The starting design was a helical minibinder of 94 residues, modelled against a polymorphic toxin type 30 domain-containing protein from Pseudomonadota. All structures and binding effects described here are computational predictions, not measurements.

Target sequence: MNPYGYVHCPVGWLDPFGLACCPVSLSGNKITRADGSELIAIPENAKVRKLTPPEGYKGEYCYEYKWKNAEGNTTTVRIHGIDEIAPVGSNSSQGWVVRIIDEKKSMDVNSVYHPPGIFNTSSSNYNPSLINDVHIPIDKPTRFPGVP

Starting binder sequence: QSMLAVARELLKRTKDPDDRAYLESLIKRFREYYGEEESPEDRALAAIVEQFSDEEVAQVVRDIRGAIRAAYGSSPDEDAAIIRSVVEEAAARR

Co-folded model of the target and the binder:
């Protein structure tokens, strides 16, 4: 076993048995995959706010960044801690996650966008696997840009 | 954009006390986040909800609650997107 060779986790790779890959990280204003590629950058003009948690949320709730992108659409990046009531085995039950929403669609770690119908059991788009995928595991940030 | 007009119409049509409390909490969250604005799209969707039967309203409220819960730690922007999606799909099924 080479400990230096085994510390790498391919960004966006998912074990077919459902094991989580390495989390993304927030460094400065950039959220990067484990391989160093950029997932998204939070611009300096992003509006930052600390949100009131939704009803029933028990985890460490944190910050939302919101801005208009070059196309004029609203992009939201929200980072929150472990949700104690999330399903066992879900990304949100195991650690910190980031949600990235461009207008109305949620992004996964591979930068693929999914419609809000994935959350709705009455929708033809309902998909519990994609629900988990759009809760992207992130190392707990030590510093939040734009927050004193 | 908030879905404040939609949420208010759903509350007006909802009798179950637990669902009413949920909708009141959601309305409060929208007011804190967006203020009192109701966009033309919001009002148009509220008018569509007005035409739903009581059974359809009850199902829409259940679908909204379930979808928001499934989003785990959702923001008000995400809640609004979910509400719009649920109402539009319910309308399409009529």
């Amino acid at each position: 076993m080479n400990p230096y060779g085994y510390v790498h986790c391919p960004v966006g790779w998912l074990d077919p048995f459902g094991l989580a890959c390495c989390p993304v990280s927030l460094s400065g204003n950039k959220i990067t995959r484990a391989d160093g590629s950029e997932l998204i950058a939070i611009p300096e003009n992003a509006k930052v706010r600390k949100l009131t948690p939704p009803e029933g949320y028990k985890g460490e709730y944190c910050y939302e960044y919101k801005w208009k992108n070059a196309e004029g659409n609203t992009t939201t990046v929200r980072i929150h801690g472990i949700d104690e009531i999330a399903p066992v085995g879900s990304n949100s039950s195991q650690g910190w996650v980031v949600r990235i929403i461009d207008e109305k669609k949620s992004m996964d770690v591979n930068s693929v966008y999914h419609p809000p119908g994935i959350f709705n059991t009455s929708s033809s788009n309902y998909n519990p696997s994609l629900i988990n995928d759009v809760h992207i595991p992130i190392d707990k940030p030590t510093r939040f840009p734009g927050v004193p | 954009q908030s879905m404040l007009a939609v949420a208010r119409e759903l509350l007006k049509r909802t009798k179950d006390p637990d669902d009413r409390a949920y909708l009141e909490s959601l309305i409060k969250r929208f007011r804190e986040y967006y203020g009192e604005e109701e966009s033309p799209e919001d009002r148009a969707l509220a008018a569509i909800v007005e035409q739903f039967s009581d059974e359809e309203v009850a199902q829409v409220v259940r679908d909204i609650r379930g979808a928001i819960r499934a989003a785990y730690g959702s923001s008000p922007d995400e809640d609004a997107a979910i509400i719009r999606s649920v109402v539009e799909e319910a309308a399409a099924r009529r």

The binder sat on the target mainly through helices 4 and 5 and the loop between them. Its Ala67, Ala70, Ala71 and Ile82 gathered around target Phe119, while helix 5 ran from a basic patch (target Lys66, Arg78, Arg99 and Lys104) to a serine-rich loop. Each variant was built on and compared with the current lead, initially this design.

The first design carried Arg29→Val + Glu78→Arg. Binder Arg29, in helix 2, had hydrogen-bonded to the backbone of target Thr52 and rested on Pro54, while Glu78, in helix 5, had formed salt bridges with target Arg78 and Arg99. With these changes in place, the binder was predicted to bind far worse. No reliable pose emerged, so the explanation is tentative, but an arginine facing the target's arginines would probably be repelled.

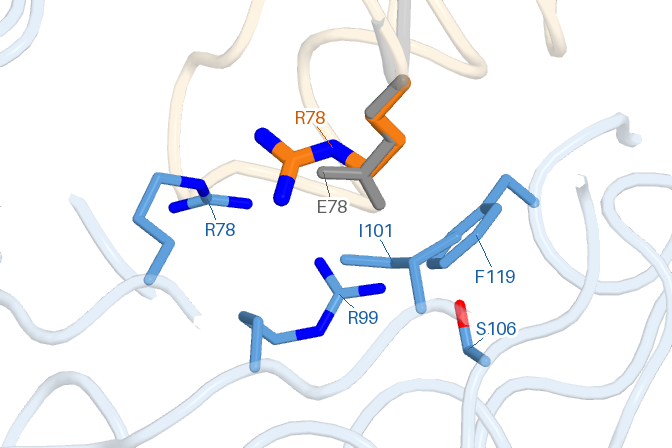
Glu78→Arg, overlaid on the starting pose, with the old side chain gray, the new one orange and target residues, including Arg78 and Arg99, blue. The close-ups each come from a single predicted structure, whose polar contacts are dashed; the text counts only contacts that most of the models share.

Asp63→Pro + Glu78→Arg paired the same charge reversal with a change in helix 4, where Asp63 had hydrogen-bonded to target Ser122. The pair was expected to weaken the complex greatly. Again the binder could not be placed with confidence. The shared arginine was a likely cause, although proline could also have disrupted the helix.

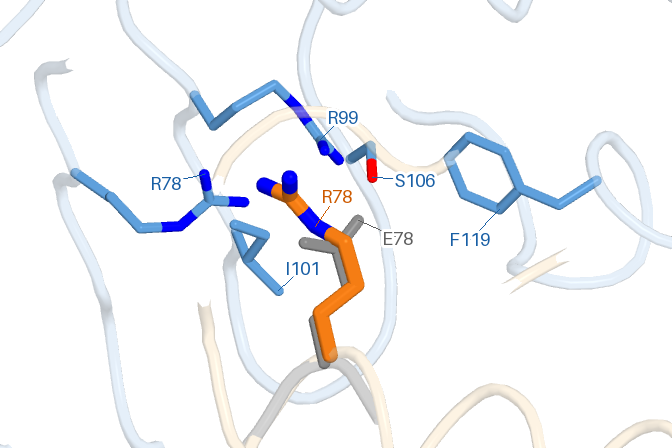
Glu78→Arg in this variant, overlaid on the starting pose beside target Arg78, Arg99 and Ile101.

In Tyr22→Gln + Gly66→Ser, the helix 2 tyrosine had made no lasting target contact, and the helix 4 glycine had only grazed target Phe119. For this variant, the modelled interface bound far worse. Gln22 stayed off the target and Ser66 brushed target Thr121, but binder Ala70, Ala71 and Ser75 lost contacts with target Phe119, Arg99 and Glu64, respectively. Serine may have crowded the interface, or losing the tyrosine may have unsettled the fold.

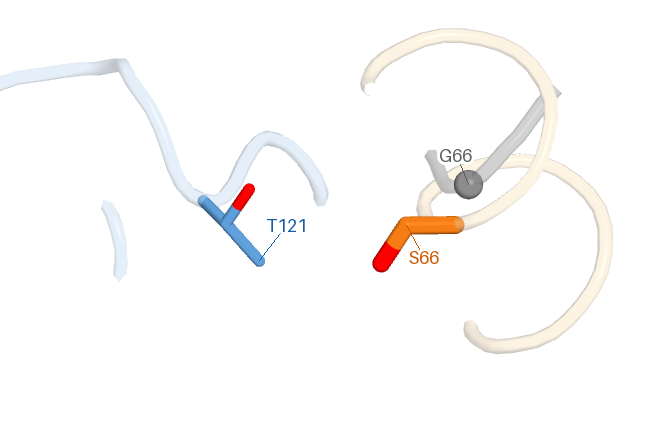
Gly66→Ser beside target Thr121.

The next design combined Tyr72→Ser + Arg84→Glu. In the binder's loop, Tyr72 had lain against target Ala86, Pro87, Ser92, Ile131 and His135, with a backbone hydrogen bond to His80. Arg84, in helix 5, had sat against the like-charged target Lys104. The computed affinity rose, and this design became the current lead. Ser72 still touched target Ala86 and hydrogen-bonded to Ser92 and, through its backbone, His135, while Glu84 formed a salt bridge with target Lys104. Turning repulsion into attraction probably helped, although the two changes were not separated.

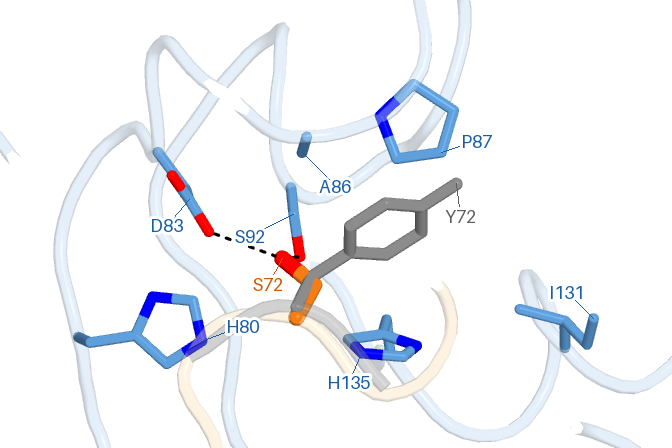
Tyr72→Ser among target Ala86, Pro87, Ser92 and His135.

Glu78→Gln removed the charge that had paired with target Arg78 and Arg99, while preserving side-chain length. With glutamine in place, predicted binding was worse. Gln78 lay against target Arg78 and hydrogen-bonded to it, which suggested that a neutral polar contact could not replace the salt bridges.

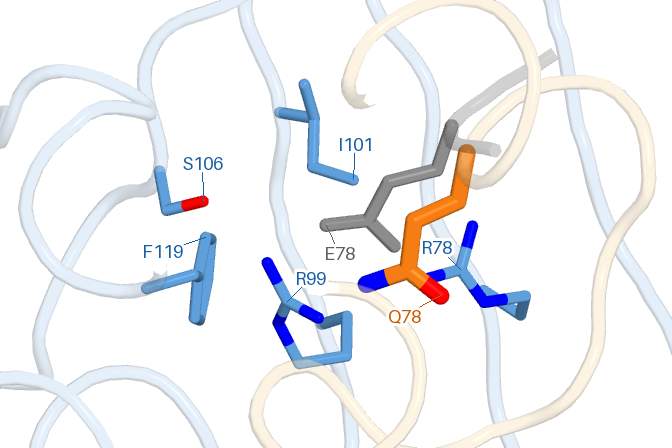
Glu78→Gln facing target Arg78 and Arg99.

Glu89→Thr altered a helix 5 residue that had rested on target Ser123 and hydrogen-bonded to it. The change was expected to weaken the complex. Thr89 touched target Ser122 instead, without a hydrogen bond, and binder Ala70, Ala81 and Ser85 lost packing against target Ile131, Lys104 and Pro116, respectively. The short, branched side chain may have shifted how the helix was seated.

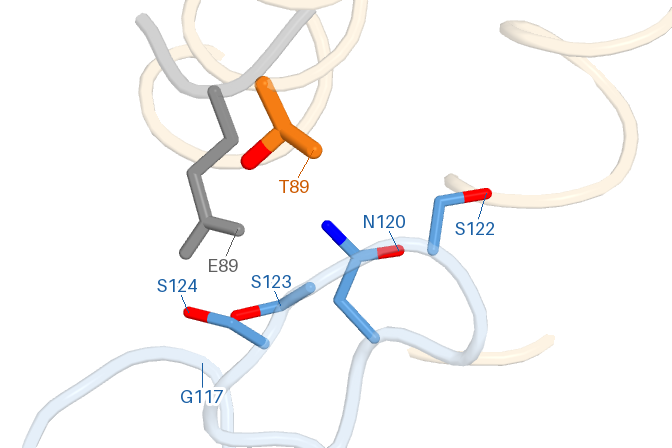
Glu89→Thr near target Ser122, Ser123 and Ser124.

Ser72→Gly removed the side chain from a loop residue that had contacted target Ala86, Ser92 and His135. For this variant, the interface was predicted to bind better, and it became the current lead, retaining Glu84. Gly72 itself scarcely met the target, but its neighbours rearranged. Binder Ala71 gained a backbone hydrogen bond to target Arg78, Arg69 moved from target Pro87 to Ile85, and Gly73 gave up backbone bonds to target Arg78 and Asp83. Glycine's conformational freedom may have let the loop settle with less strain.

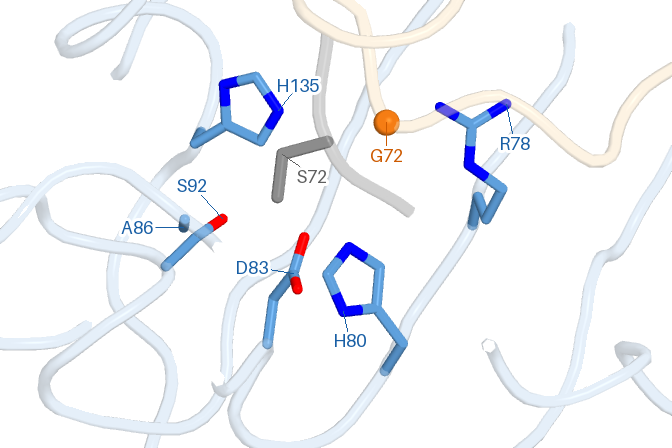
Ser72→Gly with target Arg78, Ala86, Ser92 and His135.

Val86→Ile enlarged a helix 5 residue that had lain against target Asn120. The computed affinity stayed about level, and the change was not kept. Ile86 made the same contact, while binder Ala67 lost its own with that asparagine, so the extra bulk apparently offered no net benefit.

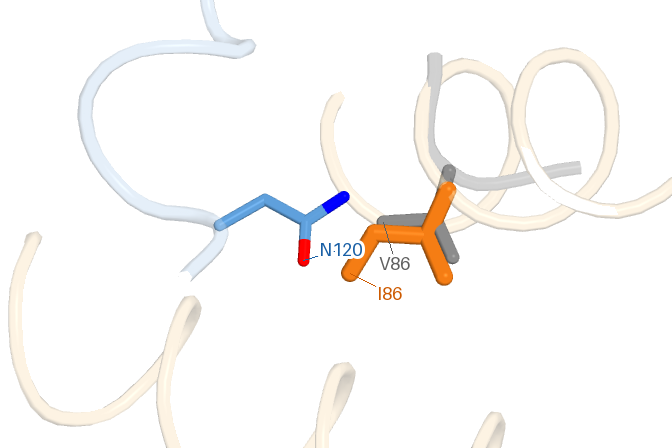
Val86→Ile against target Asn120.

Arg69→Met + Glu78→Thr neutralized two charged residues. In helix 4, Arg69 had formed a salt bridge with target Asp83 and held Ile85 through packing and a hydrogen bond to its backbone. Binder Glu78 had paired with the target arginines and now also touched Ile101. With both changes in place, the binder was predicted to bind worse. Met69 found no stable partner, and Thr78 hardly reached target Arg78 or Ile101. Lost charge pairing at either site could have been responsible.

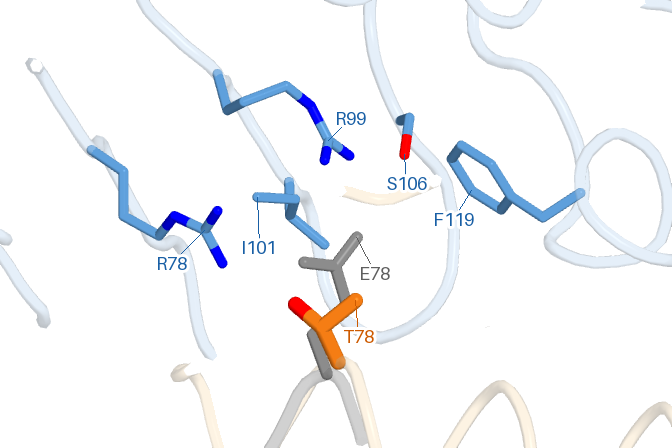
Glu78→Thr opposite target Arg78, Arg99 and Ile101.

Asp77→Leu replaced a helix 5 acid that had formed a salt bridge with target Lys66. It was expected to leave the strength of the complex essentially unchanged, and was not carried forward. Leu77 settled against target Thr74, while binder Tyr33 hydrogen-bonded to target Lys66 and binder Ser75 met target Arg78. These contacts may have offset the lost bridge.

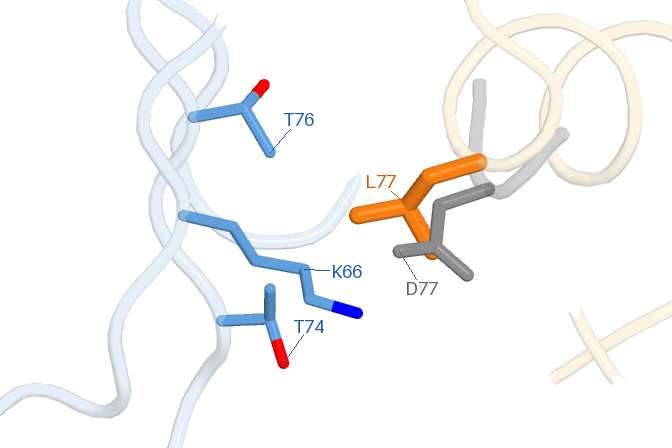
Asp77→Leu near target Lys66, Thr74 and Thr76.

Asp77→Pro + Ala81→Ser changed the same acid together with an alanine one turn along, which had touched target Lys104. For this variant, modelled binding was far worse. Pro77 only skimmed target Lys66, and Ser81 kept the alanine's contact. Since leucine had shown the salt bridge to be dispensable, backbone constraint from proline or a poorly accommodated hydroxyl seemed likelier causes.

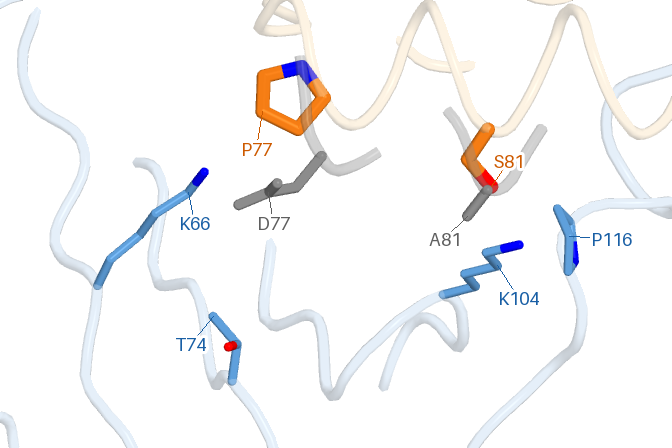
Asp77→Pro + Ala81→Ser with target Lys66, Thr74, Lys104 and Pro116.

Asp77→Asn exchanged the partner of target Lys66 for its neutral amide. The computed affinity was about the same, and the current lead stood. Asn77 made only glancing contact with target Thr74 and Thr76, but binder Tyr33 and Ser75 gained hydrogen bonds to target Lys66 and Arg78, respectively. Other residues again appeared to compensate for the missing charge.

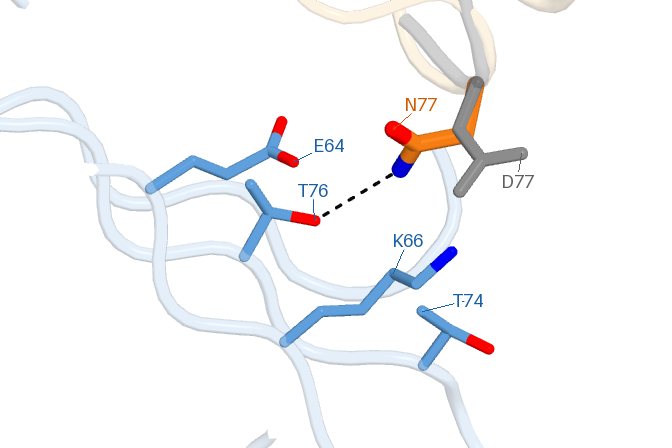
Asp77→Asn near target Glu64, Lys66, Thr74 and Thr76.

In Gly72→Ser + Glu89→Asp, the glycine had lightly touched target Arg78 and His135, and the glutamate had bonded to target Ser123. With this pair in place, the binder was predicted to bind about as well, and neither change was kept. Ser72 hydrogen-bonded to target His135 and, through its backbone, Arg78, while Asp89 preserved the bond to target Ser123. The shorter acid seemed adequate, and glycine's earlier advantage was not evident in this combination.

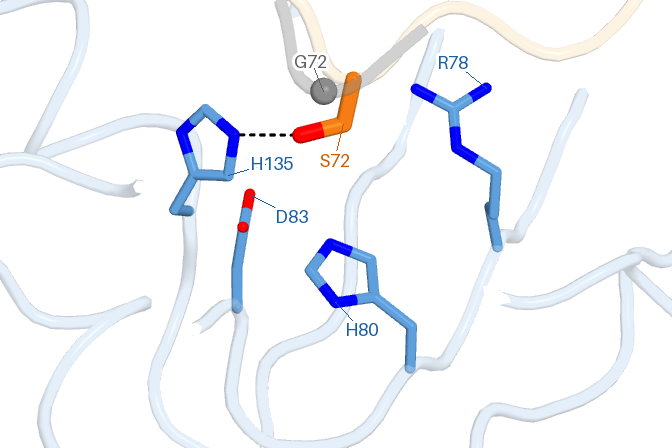
Gly72→Ser with target Arg78, His80, Asp83 and His135.

Glu78→Ala truncated the side chain that had bridged target Arg78 and Arg99 and leaned on Ile101. This was expected to weaken the complex greatly. Ala78 retained only a faint contact with target Ile101, and the backbone bond to target Arg78 passed from binder Ala71 to Gly72. As with glutamine, the single change implied that this site needed a negative charge, and alanine also lacked the length to reach the arginines.

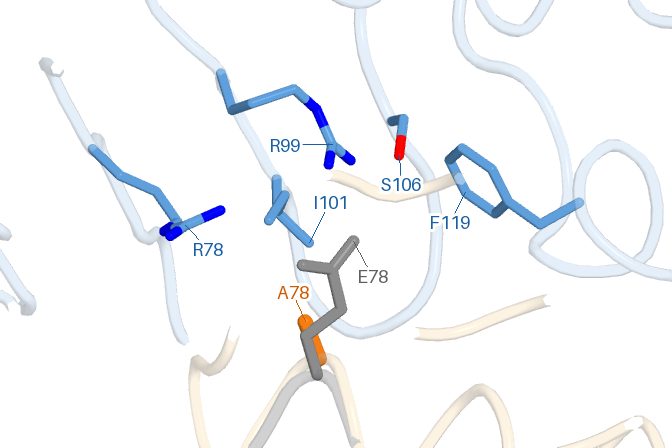
Glu78→Ala facing target Arg78, Arg99 and Ile101.

Gln59→His + Arg93→Tyr altered two neighbours of target Ser122. Gln59, in helix 4, had just reached it, and Arg93, in helix 5, had hydrogen-bonded to its backbone. For this variant, the interface was predicted to bind far worse. His59 gained a hydrogen bond to that serine, whereas Tyr93 merely brushed target Ser122 and Ser124. Losing the arginine's bond was a plausible cause, though histidine could not be excluded.

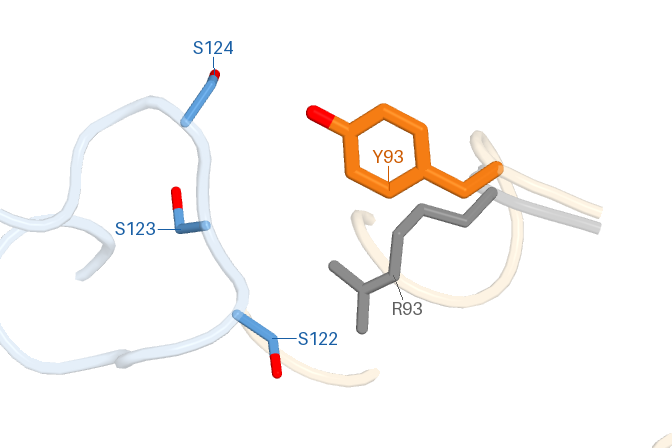
Arg93→Tyr beside target Ser122, Ser123 and Ser124.

Glu9→Met + Glu89→Asp involved a helix 1 residue with no persistent target contact and the partner of target Ser123. The computed affinity held roughly steady, leaving the current lead in place. Met9 did not engage the target, and Asp89 again kept the hydrogen bond that threonine had lost, suggesting that this bond or the charge mattered more than length.

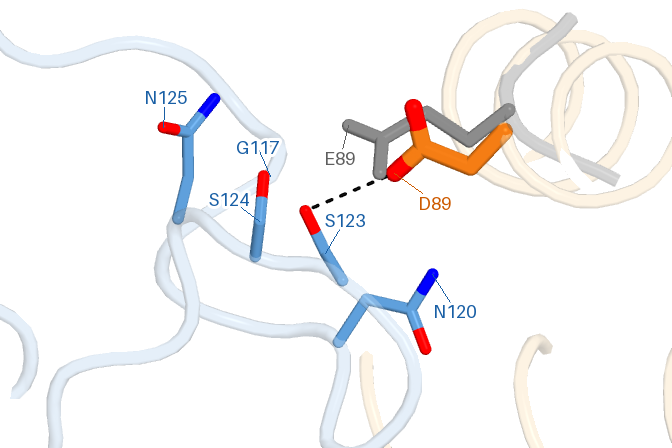
Glu89→Asp near target Asn120, Ser123 and Ser124.

Gln59→Thr + Gly72→Ser changed two residues with marginal contacts, the first with target Ser122 and the second with target Arg78 and His135. With both in place, predicted binding was worse. Thr59 remained marginal, while Ser72 hydrogen-bonded to target Ser92 and His135. Binder Ala71 lost its bond to target Arg78, and Arg69 shifted from target Ile85 back to Pro87. This partial return to the earlier loop arrangement may have been costly, but the threonine's share was unresolved.

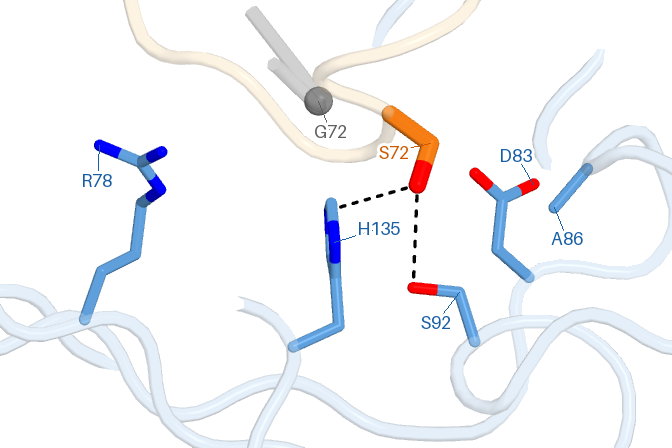
Gly72→Ser among target Arg78, Ala86, Ser92 and His135.

The best design overall was therefore the seventh, which differed from the start by Tyr72→Gly + Arg84→Glu. It was predicted to bind far better than the starting design, with a confidently modelled interface.

Final binder sequence: QSMLAVARELLKRTKDPDDRAYLESLIKRFREYYGEEESPEDRALAAIVEQFSDEEVAQVVRDIRGAIRAAGGSSPDEDAAIIESVVEEAAARR

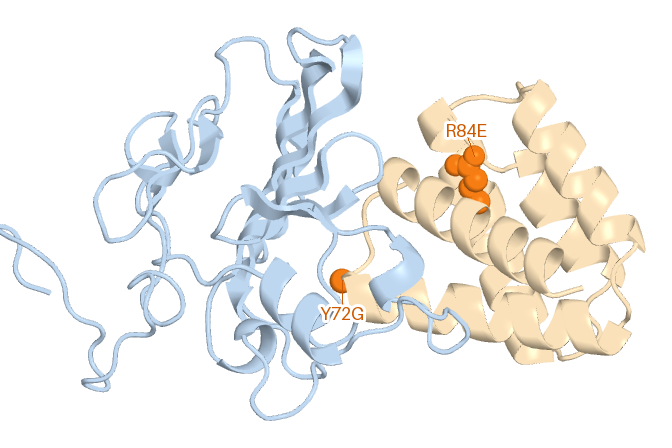
The final complex, with the target pale blue, the binder pale orange and the side chains that differ from the start as orange spheres.

Taken together, the predictions favored a binder that met the target's basic patch with well-placed acids. The clearest need was Glu78, facing target Arg78 and Arg99. Glu84 opposite target Lys104, Arg69 at target Asp83 and Arg93 at the backbone of target Ser122 also appeared useful, although each was examined only in paired changes. Position 89 favored an acid able to bond to target Ser123, whereas position 77 tolerated leucine or asparagine. Loop position 72 did best with a small residue, particularly glycine, and position 86 accepted valine or isoleucine. The nonpolar Ala67, Ala70, Ala71 and Ile82 covered target Phe119 but were never varied. The predictions argued against a neutral or positive residue at binder position 78 and threonine at 89 and, less certainly, against proline in the interface helices or added bulk at Gly66.